Client: The target is the replication initiation control protein YabA from Streptococcus gordonii: MDKREIFDALDDFSQNLMLTLAEVEAIKKNLKSVIEENTVLRLENDKLRERLGEVEKTGPSKGGGQGRENLERIYLDGFHICTDFYGQRRDNDEEECAFCNELLFRE

The starting minibinder is: SSAAFRERLKRQFRKIIEAAAEYAKEHLDPKLVERGRRAMLKAAEKDTEAMLVGAKALRAMLRAADSGGDTKEFEKALEELEKRVN

This is the structural model for those sequences.
């Protein structure tokens, strides 16, 4: 290869290298975002677990049945308790959610 | 995907290193050029940041070959490269 060809090849390589470094920076930015979201979700989960523990302590009964009673209350209030639709309002139609019923009445 | 792109980048860099070393040996001390070639090849196998430092050293080697054999810039860049790959 002559000198011009070597310098041209090095310039092309430098451009390809810059593309790779940009990809790394994009991955680092996305990782930071995922870590921040994970941190927020963990804090929210901890807060919900604390509130759930307070509800179980102050509820009408204690023990293994309190969780089911609380979920039944939420369901009777018109909300889903199944994993697919948890916390969403059920349709006003009279048909019950099979997934919610499975959770409430399983043995 | 990304692995295939990085492997293509390694092959491209290795080809440039060998061509540049062959050219530079006609103008510079062959022992210095060989030392540079070895360090640049190590950079190609290490990571993209090492390749960046390697490309800087390679450009300095070509400039030294063009400027009548003043190797100060190349020797400095080569020392920096060697710290990263050794």
């Amino acid at each position: 290869m002559d000198k011009r060809e070597i310098f041209d090849a090095l310039d092309d390589f430098s451009q390809n290298l810059m593309l790779t470094l940009a990809e790394v920076e994009a991955i680092k930015k996305n990782l930071k975002s995922v870590i921040e979201e994970n941190t927020v979700l963990r804090l929210e989960n901890d807060k919900l677990r604390e509130r759930l523990g307070e509800v179980e302590k102050t509820g009408p009964s204690k023990g293994g049945g309190q969780g089911r009673e609380n979920l039944e209350r939420i369901y009777l209030d018109g909300f889903h308790i199944c994993t697919d639709f948890y916390g969403q309002r059920r349709d006003n139609d009279e048909e019950e959610c099979a997934f919610c019923n499975e959770l409430l009445f399983r043995e | 995907s990304s692995a295939a792109f990085r492997e293509r980048l390694k092959r491209q860099f290795r080809k440039i290193i060998e061509a540049a070393a062959e050219y530079a040996k006609e103008h510079l001390d062959p022992k210095l050029v060989e030392r540079g070639r070895r360090a640049m090849l190590k950079a190609a196998e290490k990571d993209t940041e090492a390749m960046l430092v390697g490309a800087k050293a390679l450009r300095a080697m070509l400039r030294a070959a063009d400027s009548g054999g003043d190797t100060k810039e190349f020797e400095k860049a080569l020392e920096e490269l060697e710290k990263r790959v050794n």

Consultant: Every structure and every effect on binding here is a computed prediction, not a measurement.

Client: In the first trial, does the binder mutation R59→K cost us anything in binding to the target?

Consultant: Yes, predicted binding drops. R59, on the binder's third helix, lies against target L10 and forms a salt bridge with target D11. With lysine, the binder cannot be placed reliably. The positive charge is preserved, so arginine's longer reach or its broad hydrogen-bonding tip may be what matters. The starting design remains the parent, the best design so far.

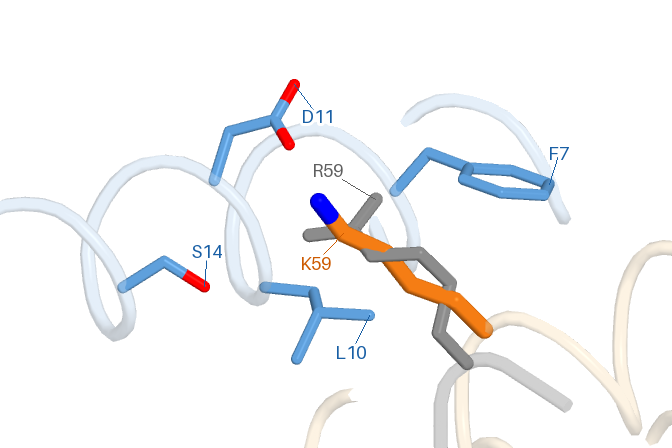
R59→K beside target F7, L10, D11 and S14, with the old side chain gray, the new one orange and target residues blue. Dashes in these pictures mark polar contacts in a single prediction; the text counts only contacts that most of the models share.

Client: Do L9→W and D66→Y together strengthen how the binder holds onto the target?

Consultant: No, the modelled hold gets weaker. In the parent, L9 on the first helix touches target F13, N16 and L17, while D66 on the third pairs with the charge of target K3. The variant has no dependable bound arrangement. Crowding by tryptophan or loss of the salt bridge could be responsible, but this trial cannot separate them.

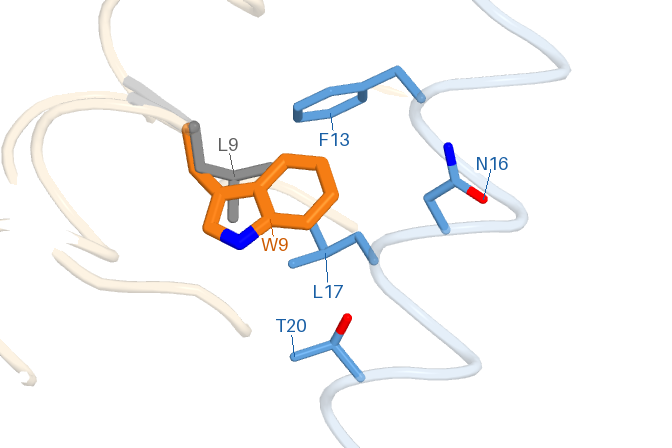
L9→W near target F13, N16, L17 and T20, with the old binder laid onto the new pose.

Client: Suppose someone swaps in S2→P and R6→E. Would that be an upgrade for binding?

Consultant: No, more of a wash in the prediction, so the parent stays. Neither of these first-helix positions touches the target consistently, before or after. Elsewhere, binder F5 loses contact with target T20, and binder E49 comes near the like charge of target E25, without an evident penalty.

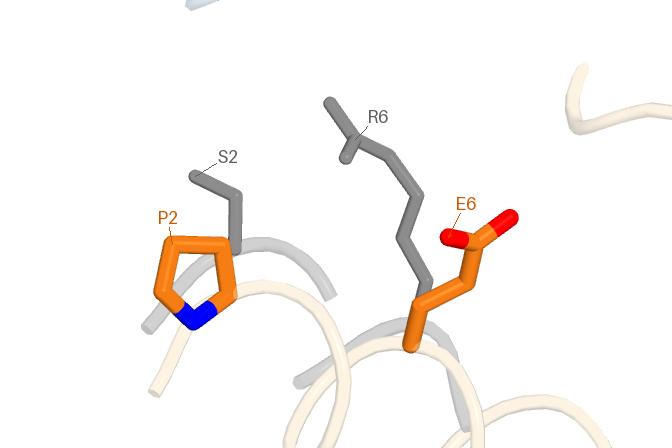
S2→P and R6→E, with the old binder laid onto the new pose and no target residue close enough to draw.

Client: Does Q12→F cost us any binding?

Consultant: Yes, binding is predicted to suffer. Q12, on the first helix, hydrogen-bonds to target D12 and N16 and rests against target F13. With phenylalanine, the binder's placement becomes uncertain. A bulky ring may fit poorly at this partly polar spot.

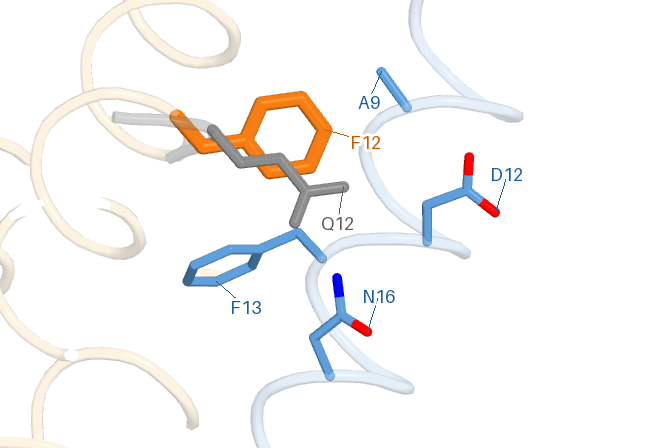
Q12→F beside target A9, D12, F13 and N16.

Client: Does combining Q12→E with R59→E strengthen the hold?

Consultant: No, computed binding gets weaker, and no convincing complex emerges. Both positions face target aspartates in the parent, Q12 bonding to D12 and R59 to D11. Either glutamate could therefore introduce repulsion, though the pair alone cannot tell us which matters.

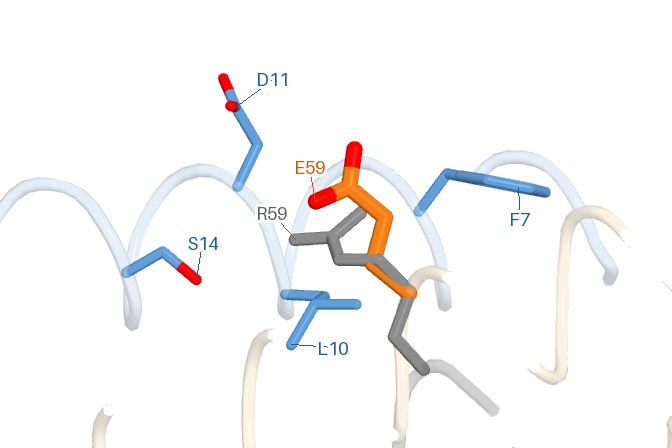
R59→E beside target F7, L10, D11 and S14.

Client: Would Q12→E by itself be an upgrade?

Consultant: No, it is predicted to be about even. Glutamate gives up the hydrogen bonds to target D12 and N16 and only grazes target F13, while binder E49 and L52 gain contacts with target L21 and M18, respectively. Those hydrogen bonds seem dispensable, which points to R59→E as the likelier problem in the previous trial. The parent is unchanged.

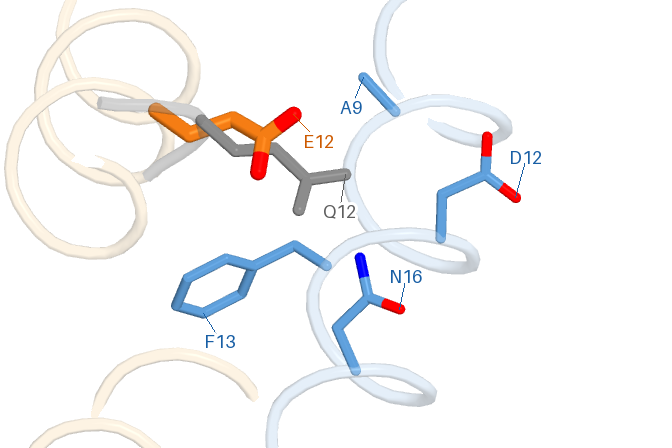
Q12→E beside target A9, D12, F13 and N16.

Client: Does L9→S cost us anything?

Consultant: No cost; predicted binding holds, though the mutation is not carried forward. Leucine's packing against target F13, N16 and L17 dwindles to a light touch on F13 and L17. Binder F5 picks up target L17 as binder M51 loses it, so local rearrangement may compensate for the smaller side chain.

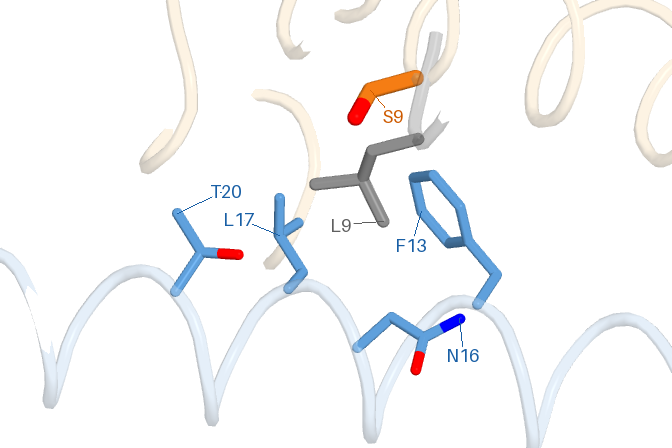
L9→S beside target F13, N16, L17 and T20.

Client: Do S2→L and Y23→W strengthen the binder's grip?

Consultant: Yes, they strengthen modelled binding, and this variant becomes the parent. At position 23 on the first helix, tryptophan lies against target K3 and I6, just as tyrosine does. Position 2 has no consistent target contact with either side chain. Both mutations add nonpolar surface, but the contacts do not explain the gain, and this trial credits neither alone.

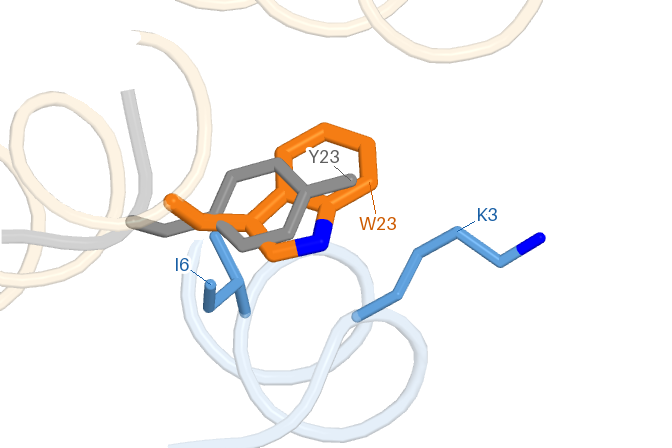
Y23→W beside target K3 and I6.

Client: Suppose someone puts L62→Y into that new parent. Is that an upgrade?

Consultant: No, a predicted downgrade. L62, on the third helix, nestles against the hydrophobic target residues I6 and F7. With tyrosine there is no trustworthy docked structure. Its larger, rigid ring and polar hydroxyl may be hard to accommodate there, and leucine stays.

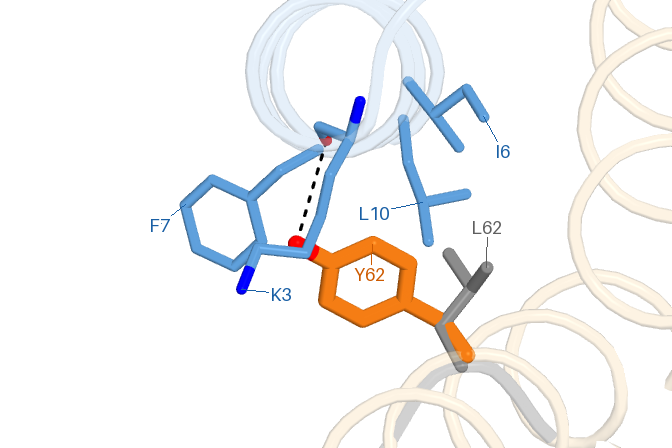
L62→Y beside target K3, I6, F7 and L10.

Client: Do we lose any binding with T48→L?

Consultant: No, it gains binding in the prediction and joins the parent. Both threonine and leucine at this third-helix position touch target L17 and L21. Since the partners are unchanged, the likely benefit is a better match: a larger, wholly nonpolar side chain replaces a hydroxyl-bearing one against two leucines.

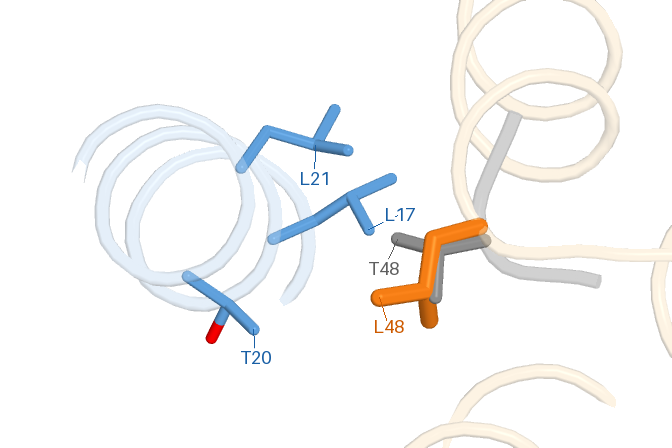
T48→L beside target L17, T20 and L21.

Client: On this parent, does R59→K strengthen the hold?

Consultant: No, computed binding again gets weaker. Here R59 touches target L10, forms the salt bridge with target D11 and hydrogen-bonds to target S14. Lysine retains only the L10 contact. That supports the idea that this site needs arginine's geometry as well as its charge, and R59 stays.

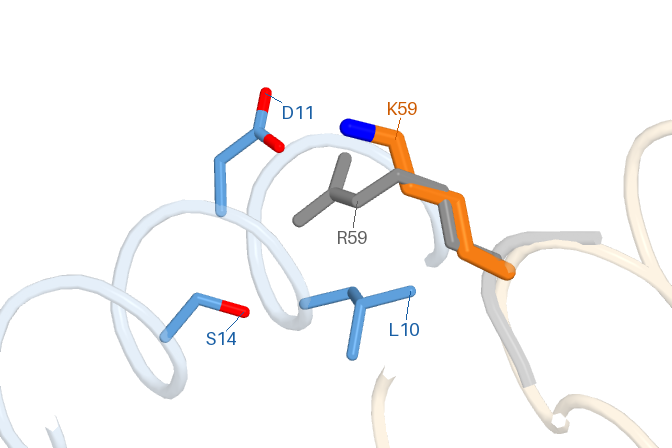
R59→K beside target L10, D11 and S14.

Client: Would going back with W23→Y be an upgrade?

Consultant: No, the prediction makes it a wash, and the parent keeps W23. Either ring covers target K3 and I6. This hints that S2→L contributes to the earlier joint gain, although the parent now also carries L48, so the comparison is indirect.

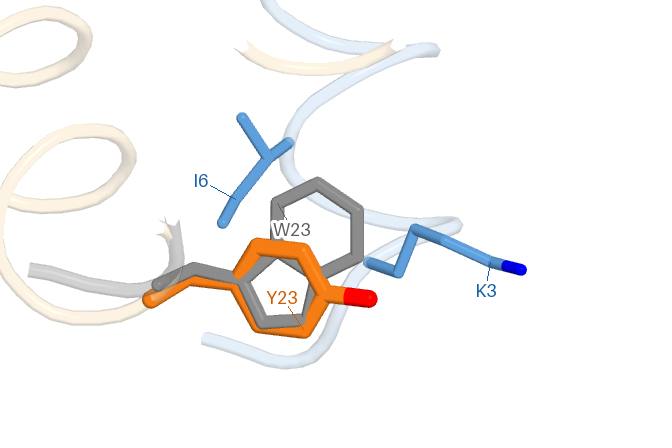
W23→Y beside target K3 and I6.

Client: Does F5→K cost us anything in binding?

Consultant: No, predicted binding improves, and K5 is carried forward. F5, near the start of the first helix, only brushes target T20, whereas lysine makes a salt bridge with target E23. Trading an underused hydrophobic ring for a complementary charge plausibly explains the gain.

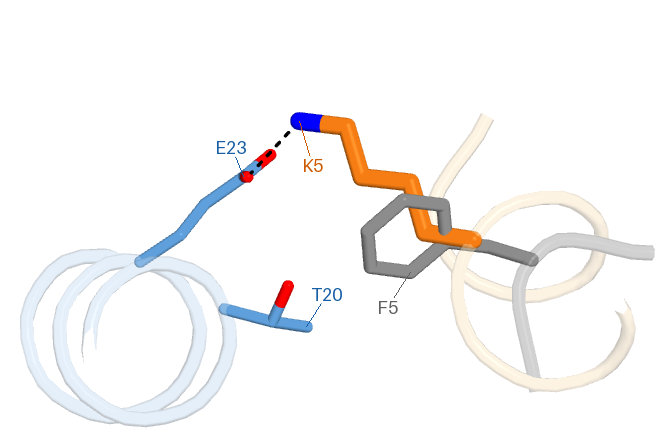
F5→K beside target T20 and E23.

Client: Do Q12→Y and I16→M together strengthen the hold?

Consultant: No, modelled binding gets far weaker, so neither is kept. Tyrosine still touches target F13 but lacks glutamine's hydrogen bond to target D12. One turn along the first helix, methionine meets target A9, L10 and F13, as isoleucine does. Elsewhere, binder A55 gains target F13, but binder L9, A19 and W23 lose target N16, M1 and I6, respectively. Such scattered losses suggest that the first helix shifts. A ring at position 12 is suspect, given Q12→F, but neither mutation is isolated here.

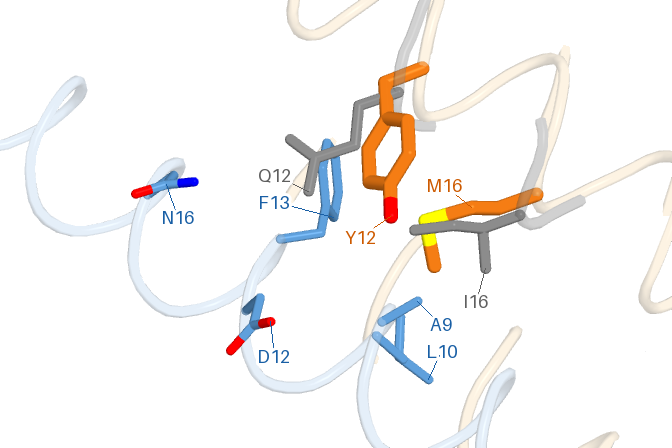
Q12→Y and I16→M beside target A9, L10, D12, F13 and N16.

Client: Suppose someone swaps in I16→L. Would that be an upgrade?

Consultant: No, expected binding stays roughly level, and the parent keeps I16. Leucine reaches the same target residues, A9, L10 and F13, and binder A55 gains contact with target F13. This hydrophobic patch appears to accept either branching pattern at the same size.

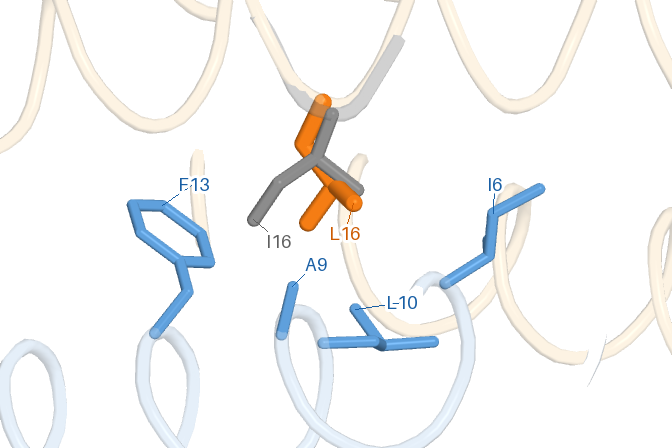
I16→L beside target I6, A9, L10 and F13.

Client: Which design comes out best overall?

Consultant: The one carrying S2→L, F5→K, Y23→W and T48→L. Its predicted binding is far better than the starting design's, with moderate confidence in the modelled interface. Its sequence is: SLAAKRERLKRQFRKIIEAAAEWAKEHLDPKLVERGRRAMLKAAEKDLEAMLVGAKALRAMLRAADSGGDTKEFEKALEELEKRVN

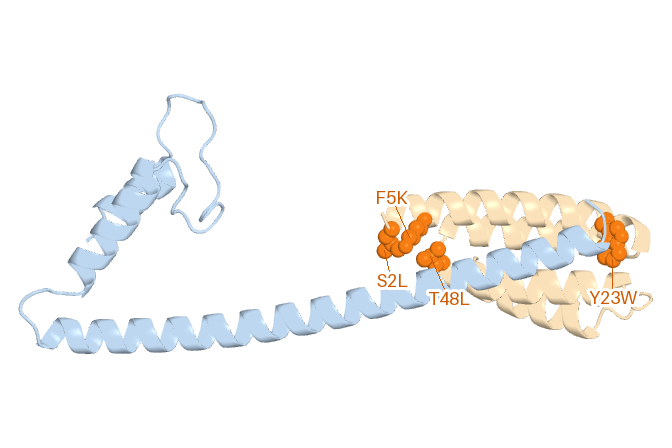
The whole final complex, with the target pale blue, the binder pale orange and side chains that differ from the start as orange spheres.

Client: What does this target want from a binder?

Consultant: The predictions favor nonpolar side chains along the target's hydrophobic helical face. From the binder's first helix, isoleucine or leucine at 16 covers target A9, L10 and F13, and tryptophan or tyrosine at 23 covers target K3 and I6. In the final model, binder L2 also reaches target V24 and I27. From the third helix, leucine suits both position 48, against target L17 and L21, and position 62, against target I6 and F7.

Around that face, they favor complementary charges: arginine at 59 for target D11, and lysine at 5 for target E23. Binder D66 pairs with target K3, though no trial changes it alone. There is some latitude, with serine tolerated at 9 and glutamate at 12.

They disfavor lysine at 59, tyrosine at 62 and phenylalanine at 12. Glutamate at 59 and tyrosine at 12 also look best avoided, as does L9→W with D66→Y, though that evidence comes only from paired mutations.